The target was a bacterial HIT domain-containing protein.

Target sequence: MGSVFYEKEKIAENEYSFAVYDKYPVTEGHTLVVPKQEIADLFALSLEEYLACFKLVKQVRKILIDVYQPQGFNIGVNNSPVAGQTIPHAHIHIIPRYEGDVENPRGGIRNIIPGKGDY

Starting binder sequence: MEKVTVRASKDEDFIYLSLKENEPGPVLALPKDEPSKKKYKKTVKRFRELGKKYYGDELDKEVEKAVKEFRKLYKEARREYRKKKGKKGGKSQ

In silico complex, binder last:
């Protein structure tokens, strides 16, 4: 019984990681890069596994540009429960951004703490 | 040809149109829980555009075969969505 990610159609894959669309997309094309080893802490991966994940992030970005033509991206990890991790299988979020998808994009990832994106 | 997979598929959450399988390549998805006709048409249009961009006319038959299969999956998703949306339960659970 593995994590829910293993059963999804893969967008991309390499030796140590794969990419799937997020079930609950923040934006169209929201993608997860997932190590093949089922481990909760991204930073417990070997260096080779860790690098393979970020190599795939780069490749997925290229695919998403072709498919959805976004103007930007937010990329991040919810690592540990205190940061909002709910599935104990590490995954990297790739969130495509489109002109006008929010009124004011200033602050970016600072907005994960309500009010801290205003500067 | 054998290194390129042009197909429609599905899983629990999405229906897909795919142009590649072992390397980064176009995979387009339409959510099954919100299978809008507008998004369906946009998805098919984009898939055809990418097929031309990547392969010119070489895979036109394979692209259209995948589109036909995707239409079947879309119709399934629409039926499931209408059944769930239009369900009128006599129960209060």
């Amino acid at each position: 019984m593995g994590s829910v990610f293993y059963e999804k159609e893969k967008i991309a894959e390499n030796e140590y990681s794969f990419a799937v669309y997020d079930k609950y997309p923040v934006t169209e094309g929201h993608t997860l890069v997932v190590p093949k080893q089922e481990i909760a802490d991204l930073f417990a991966l070997s260096l080779e596994e860790y690098l393979a994940c970020f190599k795939l992030v780069k490749q997925v970005r290229k695919i998403l540009i072709d498919v959805y033509q976004p103007q930007g991206f937010n990329i991040g990890v919810n690592n540990s429960p205190v940061a909002g991790q709910t599935i104990p299988h590490a995954h990297i979020h790739i969130i495509p951004r489109y002109e006008g998808d929010v009124e004011n994009p200033r602050g970016g990832i600072r907005n994960i703490i309500p009010g801290k994106g205003d500067y | 040809m054998e290194k390129v997979t042009v197909r429609a598929s599905k899983d629990e959450d999405f229906i897909y149109l795919s142009l590649k399988e072992n390397e980064p390549g176009p995979v387009l998805a339409l959510p099954k829980d919100e299978p809008s006709k507008k998004k369906y048409k946009k998805t098919v249009k984009r898939f055809r555009e990418l097929g031309k961009k990547y392969y010119g006319d070489e895979l036109d038959k394979e692209v259209e075969k995948a589109v036909k299969e995707f239409r079947k999956l879309y119709k399934e998703a629409r039926r499931e969505y209408r059944k769930k949306k239009g369900k009128k339960g006599g129960k209060s659970q």

All structures and outcomes described here were predicted by a computer model, and none was measured.

## Round 1: Asn22 and Ala29

The binder received p.Asn22Gln, at a loop position without steady target contact, and p.Ala29Ile, where strand 3 rested on target Tyr21. The pair ranked worse than the starting design, which remained the running best. Ile29 still met Tyr21, Gln22 stayed unengaged, and binder Ser18 gained a hydrogen bond to target Glu9. These contacts did not explain the decline.

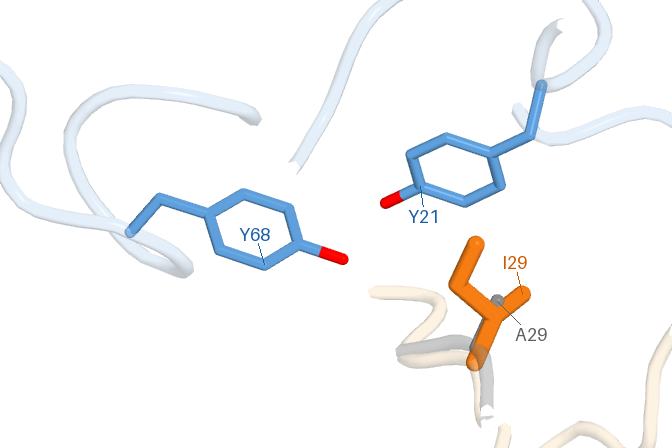
Binder p.Ala29Ile near target Tyr21 and Tyr68, with the old side chain gray, the new one orange and target residues blue. Here and below, any dashes link polar atoms that lie close in one sampled model; the text counts only contacts that most of the models share.

## Round 2: Val27

In strand 3, p.Val27Trp replaced a valine that touched target Ile11 and hydrogen-bonded through its backbone to target Tyr21. The mutation was predicted to be deleterious. The model could not place the binder confidently, perhaps because the bulky indole did not fit.

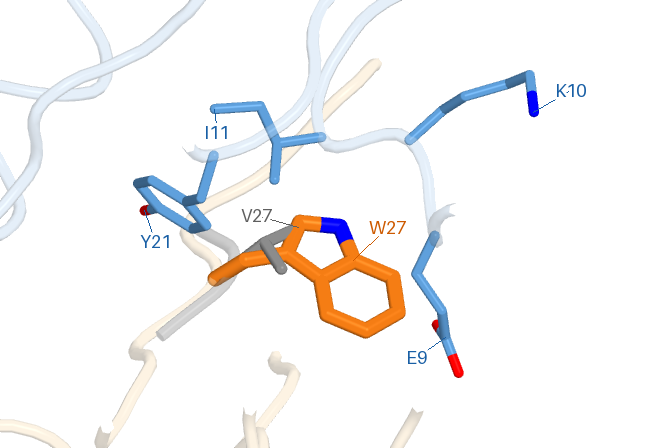
Binder p.Val27Trp near target Ile11 and Tyr21.

## Round 3: Arg46

Next, p.Arg46Tyr changed a helix 1 arginine that hydrogen-bonded to the backbone of target Asp66 and Val67. By the model, binding became less likely. No reliable pose emerged, but tyrosine probably could not reproduce arginine's flexible reach toward backbone carbonyls.

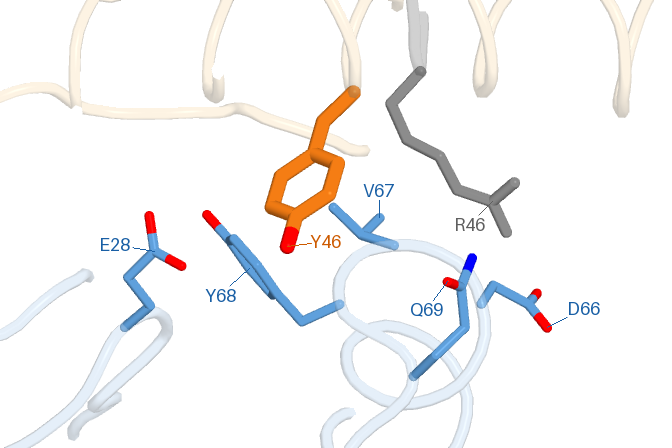
Binder p.Arg46Tyr near target Asp66 and Val67.

## Round 4: Tyr16 and Tyr54

This round combined p.Tyr16Thr in strand 2 with p.Tyr54His in helix 1. Tyr16 had lain against target Glu9, and Tyr54 had hydrogen-bonded to target Asp66. The variant ranked worse. Its placement was uncertain, and the effects of the two smaller side chains could not be separated.

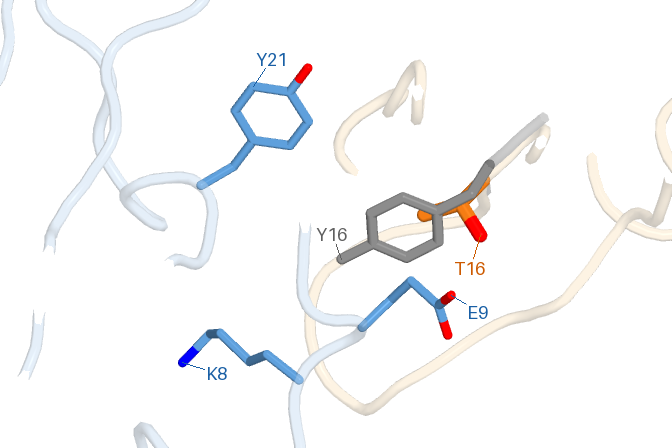
Binder p.Tyr16Thr near target Lys8, Glu9 and Tyr21.

## Round 5: Pro24 and Ala29

The mutations p.Pro24Glu and p.Ala29His altered a loop contact with target Ile63 and the strand 3 contact with target Tyr21. Together they were predicted to be neutral and were not kept. Glu24 lay against target Gln59 instead, while His29 retained Tyr21 and hydrogen-bonded to target Tyr68. Gains and losses may have cancelled.

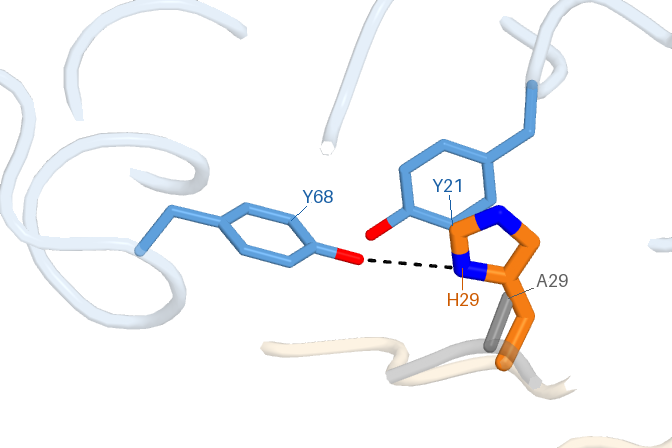
Binder p.Ala29His near target Tyr21 and Tyr68.

## Round 6: Tyr16 and Leu28

Here p.Tyr16His replaced the ring against target Glu9, and p.Leu28Pro replaced a strand 3 leucine against target Val67. The model judged this design less likely to bind and found no dependable pose. Proline, lacking an amide hydrogen, may have disturbed the strand, although losing Tyr16 could also have been responsible.

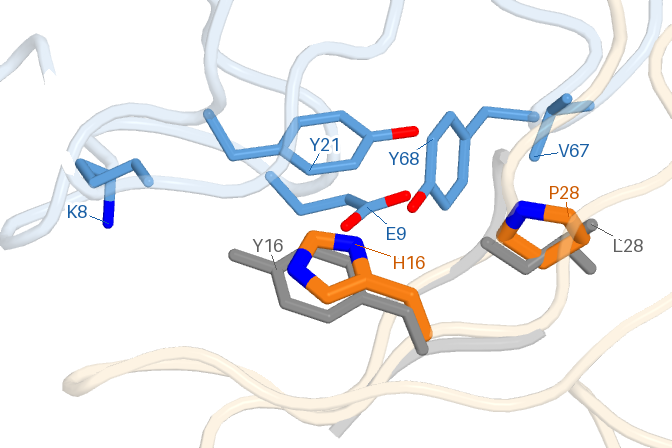
Binder p.Tyr16His and p.Leu28Pro near target Glu9 and Val67.

## Round 7: Pro24 and Pro31

Two prolines were exchanged through p.Pro24Asn and p.Pro31His. The first had touched target Ile63; the second, in strand 3, had no consistent partner. The pair ranked better and became the running best.

Asn24 leaned on target Gln59 and hydrogen-bonded to it, while His31 bonded to the backbone of target Lys23 and touched target Pro25. Binder Pro26 and Val27 gained contacts with target Val67 and Tyr21, respectively, though binder Glu23 approached the like-charged target Glu13. Hydrogen bonds unavailable to proline plausibly helped, but neither mutation was tested alone.

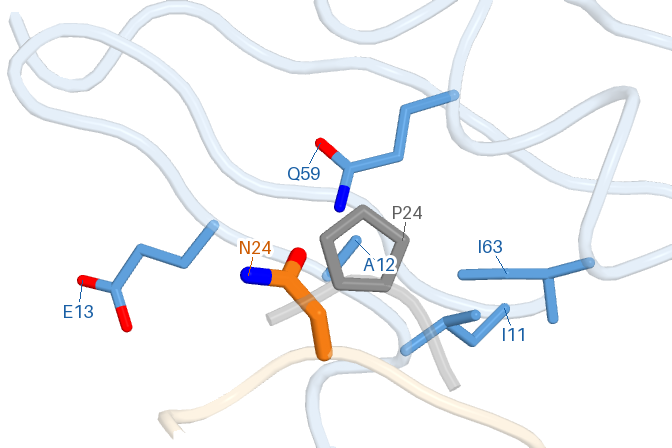
Binder p.Pro24Asn near target Gln59 and Ile63.

## Round 8: Val27 and Leu28

Strand 3 received p.Val27Leu, facing target Ile11 and Tyr21, and p.Leu28Ile, facing target Val67. The ranking hardly moved, so the running best stood. The earlier contacts persisted, and Leu27 also reached target Glu9, suggesting that similar aliphatic side chains were tolerated here.

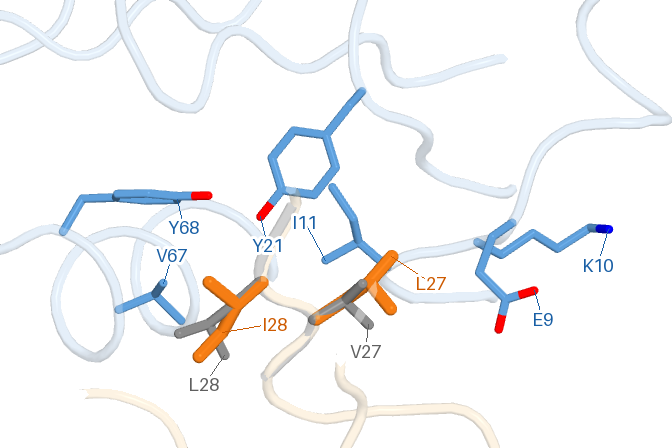
Binder p.Val27Leu and p.Leu28Ile near target Ile11, Tyr21 and Val67.

## Round 9: Ala29

On its own, p.Ala29Pro changed the strand 3 alanine against target Tyr21. It was predicted to be beneficial and was carried forward. Pro29 kept that contact, while binder Pro26 loosened from target Val67. Proline's compact ring may have suited the aromatic surface or stiffened the backbone in a way that isoleucine and histidine could not.

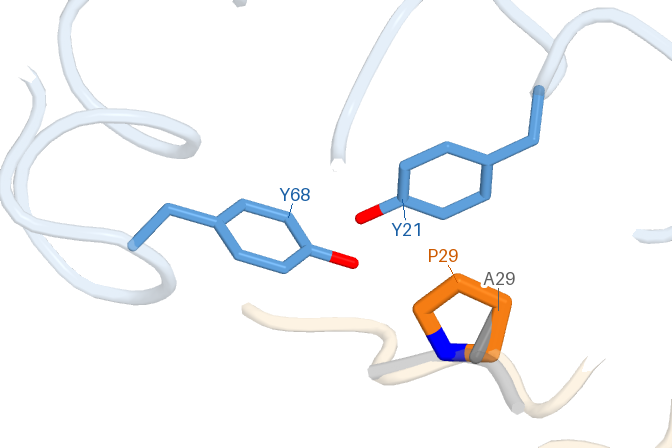
Binder p.Ala29Pro near target Tyr21 and Tyr68.

## Round 10: Gly25

With p.Gly25Glu, a side chain was added to a loop glycine whose backbone hydrogen-bonded to that of target Ile11. The design ranked far worse. Glu25 only grazed Ile11. Binder Asn24 lost contacts it had by then made with target Ala12 and the Glu13 backbone, and binder Tyr54 stopped packing against target Asp66. The loop probably needed glycine's small size or conformational freedom.

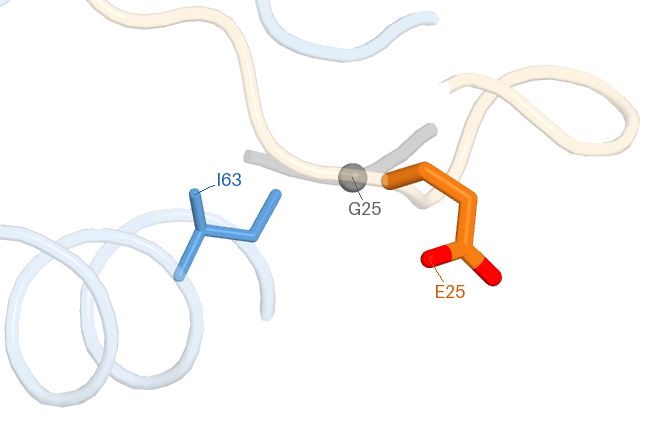
Binder p.Gly25Glu near target Ile63.

## Round 11: Gly25 and Pro26

The same glycine underwent p.Gly25Leu, alongside p.Pro26Glu at a loop proline that only brushed target Ile63 and Val67. Predicted binding became far less likely. Leu25 touched target Ile11 without the backbone hydrogen bond, and Glu26 sat against the similarly negative target Asp66. Binder Lys20 lost its bond to the backbone of target Lys10, and binder Asn24 left target Ala12. Repulsion may have compounded the loss of glycine.

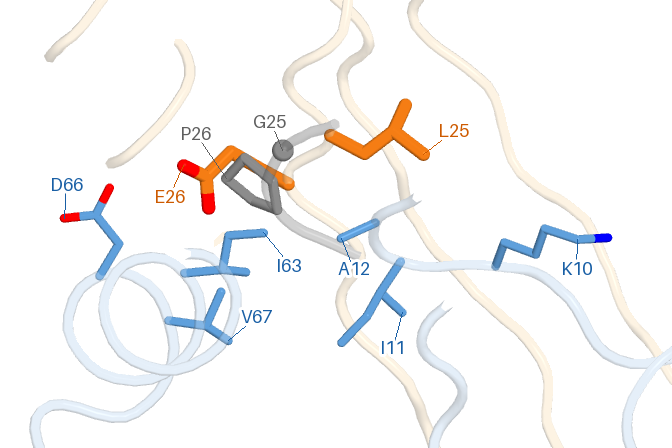
Binder p.Gly25Leu and p.Pro26Glu near target Ile11 and Asp66.

## Round 12: Leu50

In helix 1, p.Leu50Asn replaced a leucine nestled against target Asp66 and Val67. The prediction was deleterious. Asn50 scarcely reached either residue, and binder Arg46 traded its bond to the Asp66 backbone for a salt bridge with target Glu28 and contact with target Tyr68. A smaller, polar side chain presumably covered Val67 poorly.

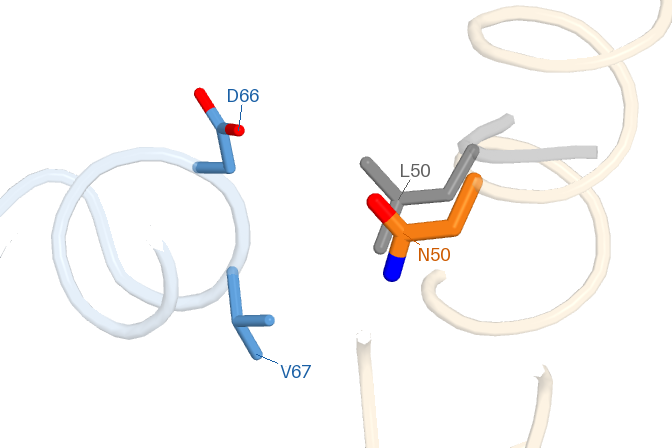
Binder p.Leu50Asn near target Asp66 and Val67.

## Round 13: Asp11

The loop mutation p.Asp11Phe replaced an aspartate that formed a salt bridge with target Lys8 and hydrogen-bonded to the backbone of target Glu9. It was predicted to be strongly deleterious. Phe11 touched target Glu7 and Lys8 but made neither polar interaction, and binder Asp13 lost its salt bridges to target Lys8 and Lys23. The carboxylate had apparently anchored the whole loop.

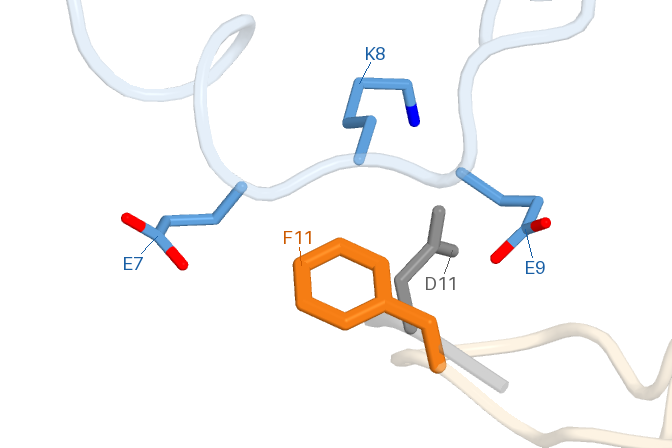
Binder p.Asp11Phe near target Glu7, Lys8 and Glu9.

## Round 14: Phe14 and Asn24

In strand 2, p.Phe14Gly removed a ring covering target Tyr21, Asp22 and Lys23, while p.Asn24Gln lengthened the loop residue beside target Ala12, Glu13 and Gln59. This combination ranked worse. Gly14 made no lasting contact, and binder His31 lost its backbone partner at target Lys23. Gln24 kept Ala12 and Glu13 but not Gln59. The missing ring seemed the likelier cause, though it was not isolated.

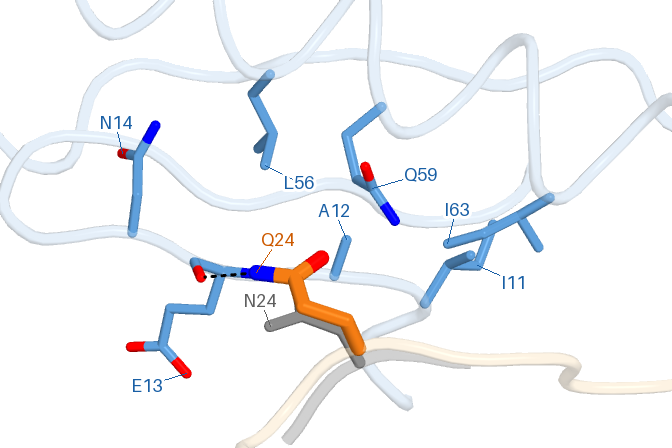
Binder p.Asn24Gln near target Ala12, Glu13 and Gln59.

## Round 15: Asn24 and Leu50

That asparagine was next changed by p.Asn24Asp, together with p.Leu50Met opposite target Asp66 and Val67. The model rated binding less likely. Asp24 kept the same partners, but Met50 lost Val67. Binder Arg46 also lost its bond to Asp66, and binder Tyr54 its packing there. The resemblance to round 12 pointed to the leucine, without excluding an effect of the added charge.

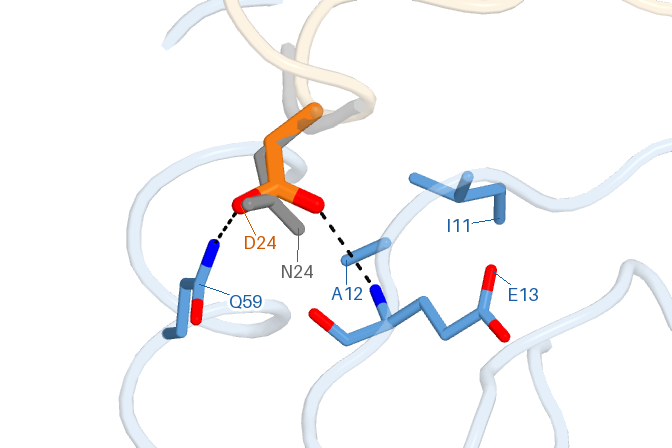
Binder p.Asn24Asp near target Ala12, Glu13 and Gln59.

## Round 16: Glu2 and Tyr54

The binder received p.Glu2Ser, at a loop position with no stable target partner, and p.Tyr54His, where helix 1 touched and hydrogen-bonded to target Asp66. The pair was predicted to be beneficial and became the running best.

His54 kept the hydrogen bond without the packing, and Ser2 stayed unengaged. Binder Pro26 regained target Val67, and binder Glu23 no longer lay near target Glu13, possibly easing repulsion. Neither mutation could be credited alone, but the result cast suspicion on p.Tyr16Thr in round 4.

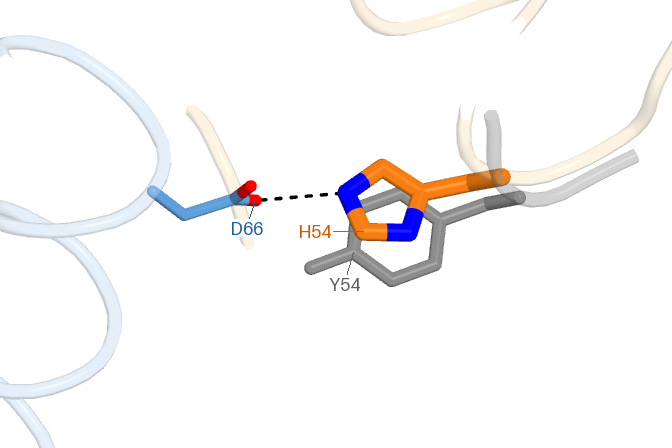
Binder p.Tyr54His near target Asp66.

## What the predictions favored

The overall best design carried p.Glu2Ser, p.Pro24Asn, p.Ala29Pro, p.Pro31His and p.Tyr54His. It ranked far better than the start, with a confidently predicted interface.

Final binder sequence: MSKVTVRASKDEDFIYLSLKENENGPVLPLHKDEPSKKKYKKTVKRFRELGKKHYGDELDKEVEKAVKEFRKLYKEARREYRKKKGKKGGKSQ

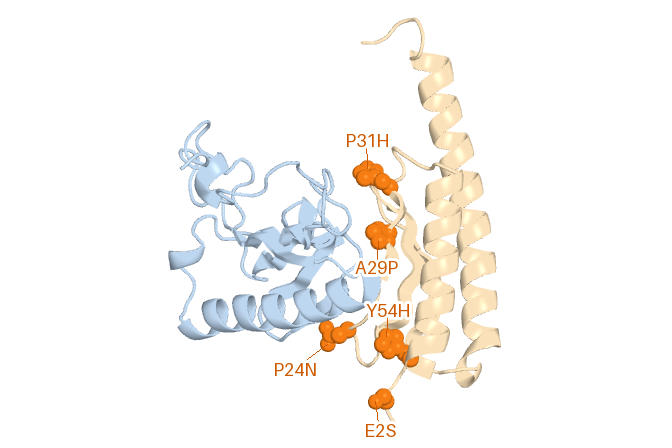
The final complex, with the target pale blue, the binder pale orange and side chains differing from the start as orange spheres.

Around target Ile11, Tyr21 and Val67, the predictions favored closely fitting nonpolar binder residues: a medium aliphatic side chain at 27 and 28, proline at 29, leucine at 50 and probably an aromatic ring at 14. Glycine at 25 preserved backbone pairing with target Ile11.

The target's charged residues were best matched by polar partners. Binder Asp11 and Asp13 served target Lys8 and Lys23, while binder Tyr16 and the untested Arg7, Ser9 and Lys20 surrounded target Glu9. Binder Arg46, Lys53 and His54 engaged target Asp66, and binder Asn24 and His31 offered hydrogen bonds to the target backbone.

The predictions argued most strongly against replacing binder Gly25 or making position 11 hydrophobic. They also disfavored large aromatics at 27 and 46 and a small polar residue at 50.